# Mutating a minibinder against a DUF1573 protein

The target is a DUF1573 domain-containing protein from Bacteroidota, and the sequence used may be just one domain of it.

Target sequence: MNLLRTRYYVGCLLMCIGFSSCHSVSDQTKIVAKDNIDLGAFTIGDTANFTIPVVNPTDETLKILDIKGSCECITINTYPKELRPQQTGTINATYSSEFEGKFLGVLYKNVVIKLNKKPFIHSVRLKVDIK

Starting binder, 66 residues: QEEEEEEDELEDLRLLIKIVREILRENRRLGGDGDDDDDTTITRKQYRYAINFLLDMLRSSRRRRR

Predicted structure:
């Protein structure tokens, strides 16, 4: 009886540790389904509207405090100020290749989202191809 | 002593610094490294914009209010 309880305790701990470690390592708050978005091809001076879908996968209400692009080429038009648990929303933004000068080729931009809860900073990378 | 909040703010700072490094890398590809006598180049303007953006995000105390 006592040996069985001891063996059960040790075995249970090992399984829980393995399971918990796997969950802890892979468990990260993602408010964006994709953290890389391909906006496609542009010619110099083009503009395009695009969207970034967001979701609150947590059991807590999240507030979006600010959203900014990494350059003047990105304008944030609208976004939800908060997301209730499991609530979805959409960030509406605009990209303009006018700000890229004479560059031709692939560039990467960032949209950074600031939340009121950890992790406070979230990033979405944008791919653009200027032809 | 509860130092978890300081650790999390350092994590956010690390991410912001990583994003700055990525922005600077892309600006080099734009030819922002090109030494133009004209300080009104799009590259320098984009660089200043990115730095000011990150400083604004670091000043983020409002989200902790209320």
């Amino acid at each position: 009886m006592n040996l069985l309880r001891t063996r059960y305790y040790v075995g249970c701990l090992l399984m829980c540790i393995g399971f918990s470690s796997c969950h802890s390592v892979s468990d990260q708050t993602k408010i964006v389904a994709k953290d890389n978005i391909d906006l496609g091809a542009f010619t110099i001076g083009d503009t395009a509207n695009f969207t970034i879908p967001v979701v609150n996968p947590t059991d807590e209400t999240l507030k979006i405090l600010d959203i900014k692009g990494s350059c003047e080429c990105i304008t944030i038009n609208t976004y939800p100020k908060e997301l209730r648990p499991q609530q979805t929303g959409t960030i509406n933004a605009t990209y303009s290749s006018e700000f890229e000068g004479k560059f031709l080729g692939v560039l990467y931009k960032n949209v950074v989202i600031k939340l009121n809860k950890k992790p406070f900073i979230h990033s979405v990378r944008l791919k653009v191809d200027i032809k | 002593q509860e130092e978890e909040e300081e650790e999390d703010e350092l994590e956010d700072l690390r991410l912001l610094i990583k994003i700055v490094r990525e922005i600077l890398r892309e600006n080099r590809r734009l030819g922002g490294d090109g030494d133009d006598d004209d300080d009104t180049t799009i590259t320098r303007k984009q660089y200043r914009y990115a730095i000011n953006f990150l400083l604004d995000m670091l000043r983020s105390s409002r989200r902790r209010r209320r």

The site spans target residues Leu65 to Glu72 and much of Phe99 to Arg125, mostly strands and loops, which the binder meets mainly with two helices. All structures and outcomes here come from computed predictions, and no affinity has been measured.

## Ile19 to Trp

What happens when Ile19, in the binder's first helix, becomes Trp? The variant is strongly disfavored by the calculation. Ile19 rests against the target's Asn110 and Val112, whereas the Trp variant cannot be placed reliably. The large indole ring probably does not fit, so the starting design remains the running best.

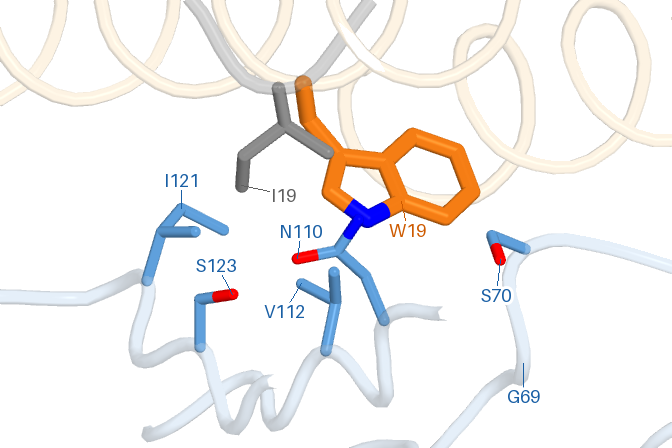
Ile19 to Trp overlaid on the earlier pose near Asn110 and Val112, with the old side chain gray, the new one orange and target residues blue. Dashes in these pictures mark polar contacts in a single prediction; the text follows the consensus of the predictions, so the two can differ.

## Ile19 to Phe, Ile23 to Tyr, Ile42 to Val, Phe53 to Leu

How do these mutations, spread over both helices, fare together? They score far below the running best and are dropped. Originally Ile23 touches the target's Ser70, Phe53 lies on its Lys68 and Val112, and Ile42 only grazes its Gly101. The variant has no dependable pose. Another ring at position 19 is a suspect, but no mutation is isolated.

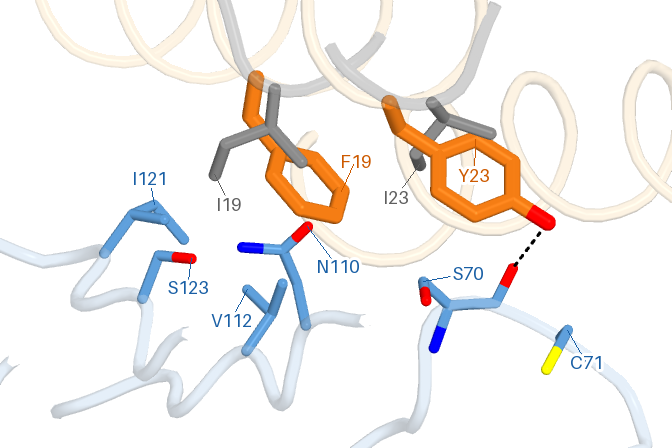
Ile19 to Phe and Ile23 to Tyr, with target Ser70, Cys71, Asn110 and Val112.

## Asp8 to Glu

Does lengthening this acidic loop residue matter? The mutation is predicted to be harmless, but no improvement. Glu keeps Asp's salt bridge to the target's Lys118 and also reaches its Phe120. Elsewhere, binder Arg25 comes near the like-charged target Arg125, perhaps offsetting any gain. Asp8 stays.

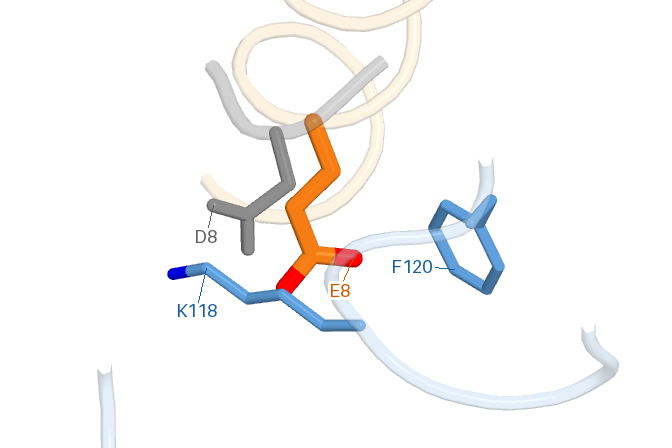
Asp8 to Glu, with target Lys118 and Phe120.

## Gln46 to Tyr

What does Tyr do at this second-helix position? It is predicted to impair binding and is discarded. Gln46 only brushes the target's Phe99, and the variant's placement is too uncertain to read. Tyr may be too bulky, though the contacts cannot confirm it.

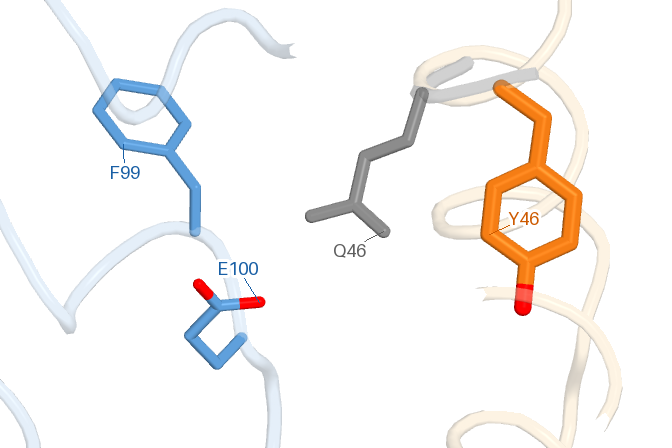
Gln46 to Tyr overlaid on the earlier pose, with target Phe99 and Glu100.

## Leu30 to Ile

How does swapping isomers in the first helix turn out? The calculation favors Ile30, which enters the running best. Like Leu, it touches the target's Glu100 and Leu107, but it loses Phe103. Farther away, binder Asp12 gains a hydrogen bond to the backbone of target Ile121, and binder Phe53 reaches target Gly69. The benefit may come from a subtle reseating of the binder.

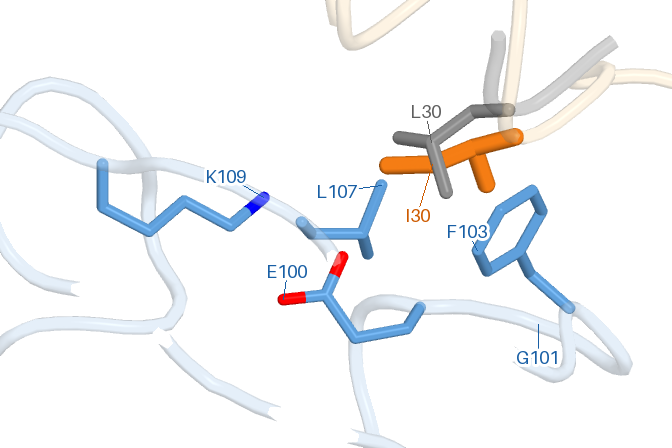
Leu30 to Ile, with target Glu100, Phe103 and Leu107.

## Ile23 to Phe, Arg25 to His

What follows from putting two rings in the first helix? The variant scores below the running best and is set aside. Phe23 adds target Cys71 to the Ser70 contact, while position 25 has no lasting partner either way. However, binder Asp12 loses its hydrogen bonds to the target backbone, and binder Leu16 leaves target Ile121. These losses plausibly outweigh the local gain.

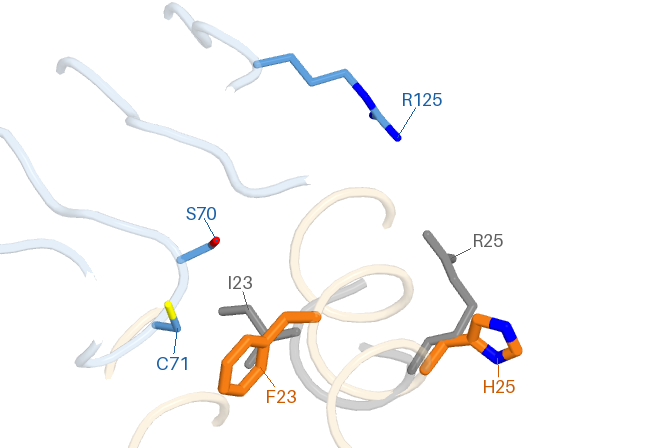
Ile23 to Phe and Arg25 to His, with target Ser70, Cys71 and Arg125.

## Glu26 to Asn, Gln46 to His

How does one polar exchange in each helix fare? The pair is predicted to be harmful and is not kept. Asn26 preserves Glu's hydrogen bond to the backbone of target Tyr108 and touches target Leu107. His46 bonds to the backbone of target Phe99, where Gln had no stable contact. These apparent gains leave the outcome unexplained.

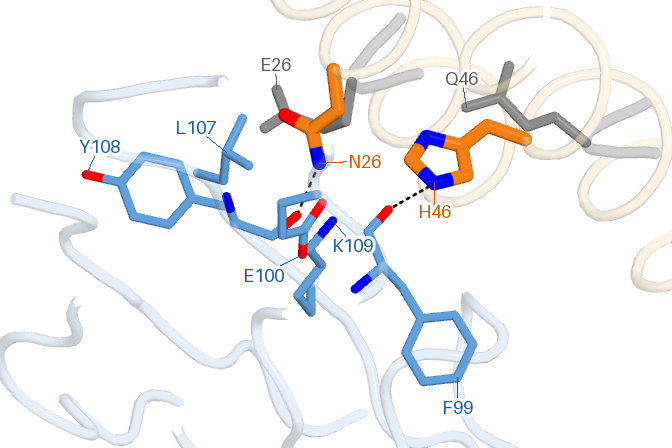
Glu26 to Asn and Gln46 to His, with target Phe99, Leu107 and Tyr108.

## Asp12 to His, Leu16 to Phe, Asp56 to Glu, Arg65 to Gln

What is the effect of this combination? It is predicted to impair binding severely and is dropped. In the running best, Asp12 hydrogen-bonds to the backbone of target Phe120 and Ile121, and Leu16 rests on that Ile121. Asp56 pairs with target Lys68, while Arg65 is peripheral. No trustworthy pose emerges for the variant. Losing a compact carboxylate suited to backbone bonding could be costly, but the blame cannot be divided.

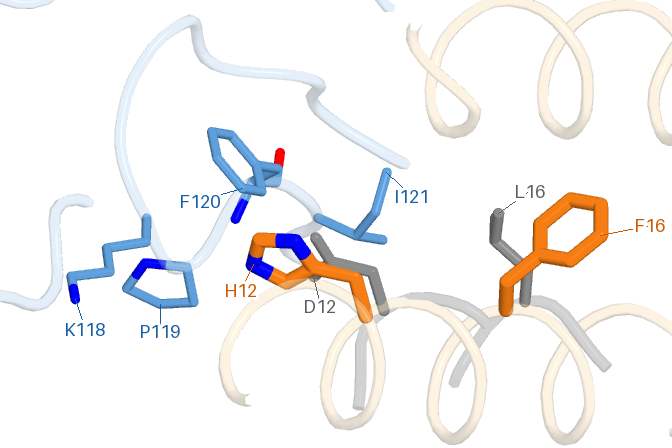
Asp12 to His and Leu16 to Phe overlaid on the earlier pose, with target Phe120 and Ile121.

## Asp8 to Leu, Ile23 to Glu, Asp33 to Gln, Ile42 to Ala

What comes of rearranging polar and nonpolar residues this way? The variant is favored by the calculation and becomes the running best. Leu8 trades the target's Lys118 for its hydrophobic Phe120 and Ile121. Glu23 hydrogen-bonds to the hydroxyl-bearing target Ser70, which Ile only touched. Gln33 newly meets target Phe103, and position 42 stays out of contact. Better chemical matching may outweigh a lost salt bridge between binder Lys45 and target Glu72, although the credit belongs to the set.

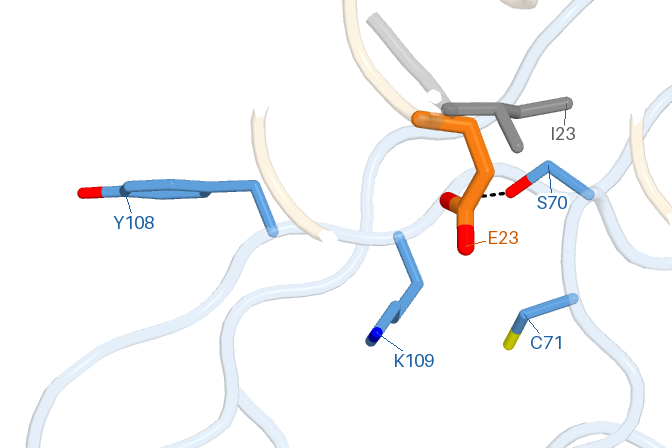
Ile23 to Glu, with target Ser70, Cys71 and Lys109.

## Met57 to Tyr, Ser61 to Asp

How does the binder respond to these mutations near the end of its second helix? The calculation disfavors them, and neither is retained. Tyr57 reaches target Ile121 but loses Met's contact with target Val112 and its backbone hydrogen bond to target Lys114. Asp61 forms no salt bridge with that lysine, which Ser had skimmed. Binder Asp12 again loses its bonds to the target backbone, suggesting a disturbance of the neighboring helix.

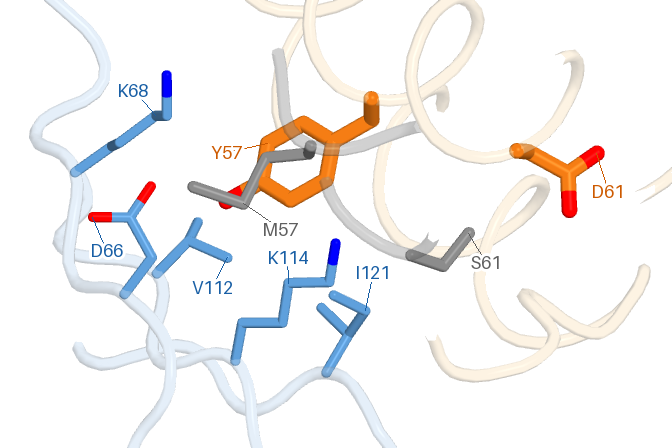
Met57 to Tyr and Ser61 to Asp, with target Lys68, Val112, Lys114 and Ile121.

## Leu8 to Ser, Ile19 to Leu, Arg29 to Tyr, Gln33 to His

Where do these mutations in and before the first helix leave the design? It scores far below the running best, which is unchanged. The binder shifts, and Ser8 largely gives up the target's Phe120 and Ile121. Leu19 moves from target Asn110 and Val112 to Ser123. Tyr29 loses Arg's hydrogen bond to the backbone of target Val106, and both it and His33 leave target Phe103. With losses along the whole helix, no single cause stands out.

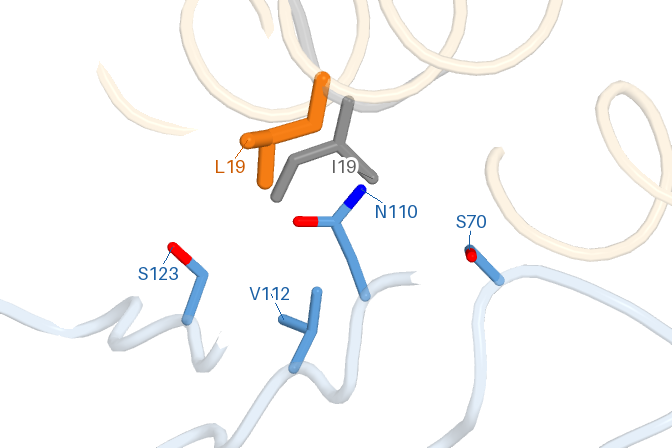
Ile19 to Leu, with target Asn110, Val112 and Ser123.

## Glu26 to Asn, Lys45 to Arg, Gln46 to His

What happens when Asn26 and His46 return alongside Arg45? The trio is predicted to improve binding and is carried forward. Asn26 keeps Glu's contacts with target Leu107 and Tyr108. Arg45 just reaches target Glu72, where Lys now has no partner, and His46 exchanges Gln's bond to target Phe99 for contact with Cys71. These modest changes do not clearly explain the gain. Since the background has also changed since the pair was first tried, Arg45 cannot take sole credit.

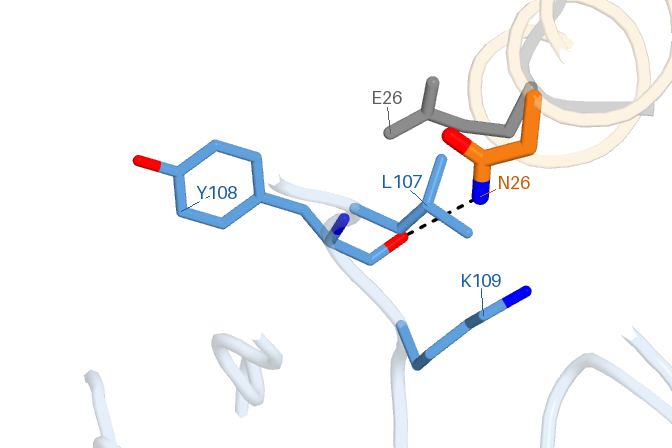
Glu26 to Asn, with target Leu107, Tyr108 and Lys109.

## Asp12 to Trp, Asn26 to Tyr, Met57 to Gln

How do two aromatics and an amide fare at these positions? The variant is heavily disfavored and is discarded. The original residues hydrogen-bond to the target: Asp12 to Phe120 and Ile121, Asn26 to Tyr108, and Met57, through its backbone, to Lys114. The variant yields no credible pose. Large rings probably cannot reproduce the close backbone bonding of Asp and Asn, though neither is tested alone.

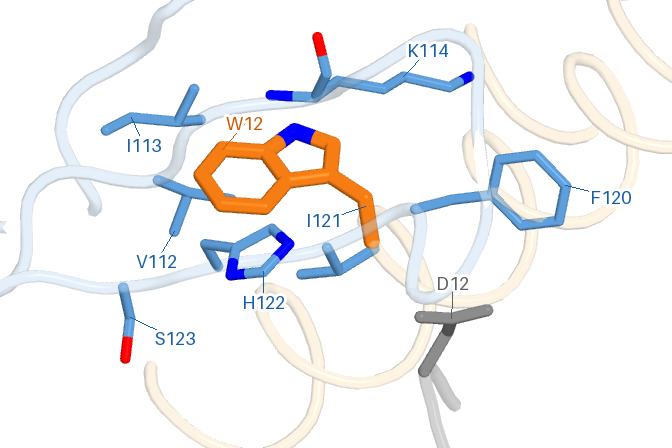
Asp12 to Trp overlaid on the earlier pose, with target Phe120, Ile121 and His122.

## Leu16 to Ala, Ile19 to Val, Glu23 to Gln, Arg59 to Lys

What do these fairly conservative mutations do together? They are predicted to be very harmful and are not adopted. Ala16 no longer reaches target Ile121. Gln23 still bonds to target Ser70 but lacks the charge for Glu's salt bridge with target Lys109. Lys59 loses a backbone hydrogen bond to target Lys114. Val19 preserves Ile's contacts, making the other mutations likelier causes.

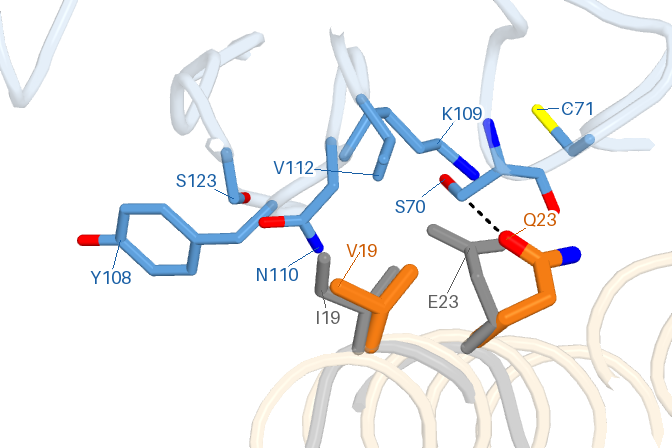
Glu23 to Gln and Ile19 to Val, with target Ser70, Lys109, Asn110 and Val112.

## Ile19 to Val, Asp39 to Asn

How does Val19 fare when paired with Asn39? This variant scores above the running best and replaces it. Val19 still sits on target Asn110 and Val112. In the second helix, Asn39 hydrogen-bonds to the backbone of target Lys102, where Asp made no lasting contact. Nearby, binder Asp38 and Ala42 meet target Gly101 and Glu100. Removing a charge may let this acidic stretch approach the target loop, but the two mutations are not separated.

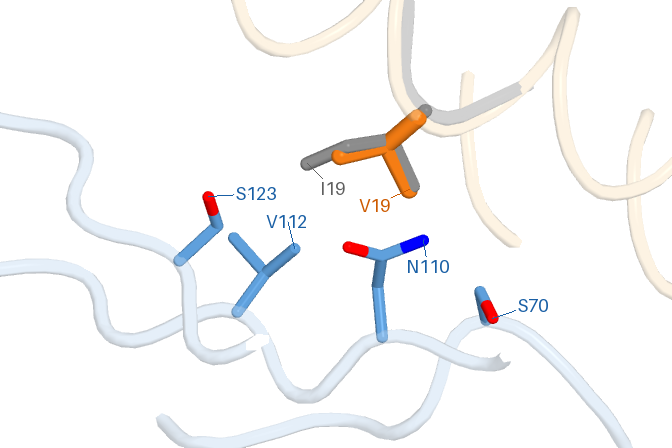
Ile19 to Val, with target Asn110 and Val112.

## Leu15 to Glu

What does an acid do in place of this first-helix leucine? It scores about level with the running best, so Leu15 stays. Glu keeps contact with target Ile121 and Ser123, loses His122 and adds a hydrogen bond to Ser123. The new bond may compensate for reduced hydrophobic packing.

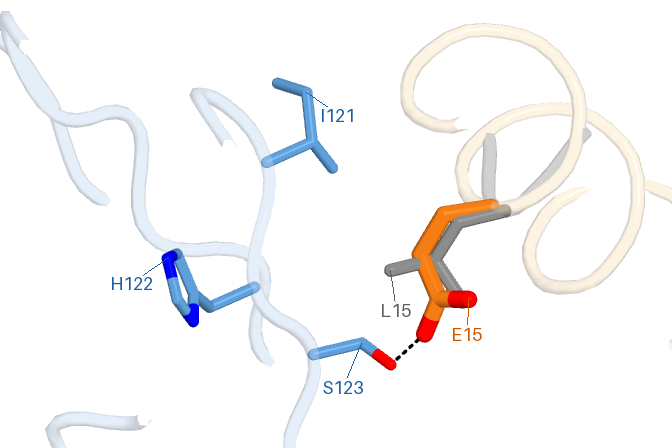
Leu15 to Glu, with target Ile121, His122 and Ser123.

## What this target wants from a binder

The best design overall is the variant that introduces Val19 and Asn39. It also carries Leu8, Glu23, Asn26, Ile30, Gln33, Ala42, Arg45 and His46, and it scores far above the start, with a confidently predicted interface.

Final binder: QEEEEEELELEDLRLLIKVVREELRNNRRIGGQGDDDDNTTATRRHYRYAINFLLDMLRSSRRRRR

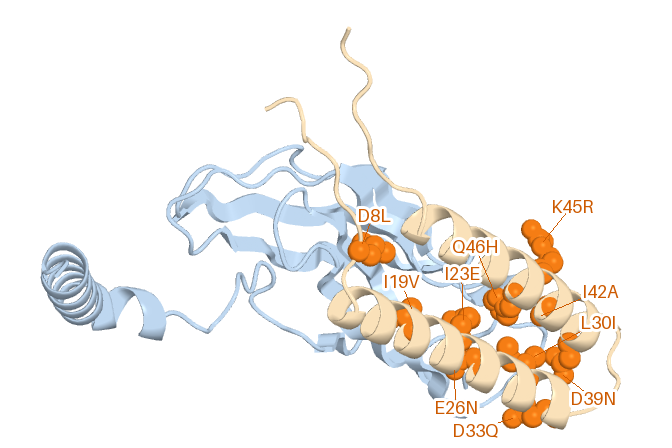
The final complex, with the target pale blue, the binder pale orange and side chains that differ from the start as orange spheres.

The predictions favor aliphatic side chains at binder positions 8 and 16 against the target's Phe120 and Ile121 patch, Ile at 30, and a compact Val or Ile at 19 against target Asn110 and Val112. Position 15 accepts Leu or Glu.

The favored designs also hydrogen-bond to exposed target backbone: Asp12 to Phe120 and Ile121, Asn26 to Tyr108, Arg29 to Val106 and Asn39 to Lys102. Binder Glu23, Arg45 and Asp56 complement the charges of target Lys109, Glu72 and Lys68, while binder Tyr49 and Phe53 cover the target's Lys68 to Glu72 stretch.

The calculations argue against Trp at 19 and Tyr at 46. Rings at 12, 16, 23 or 57, and Ala at 16, also appear only in disfavored variants, though always with other mutations. Above all, the predictions favor preserving the backbone bonds of binder Asp12, since contacts gained elsewhere repeatedly fail to make up for variants that lose them.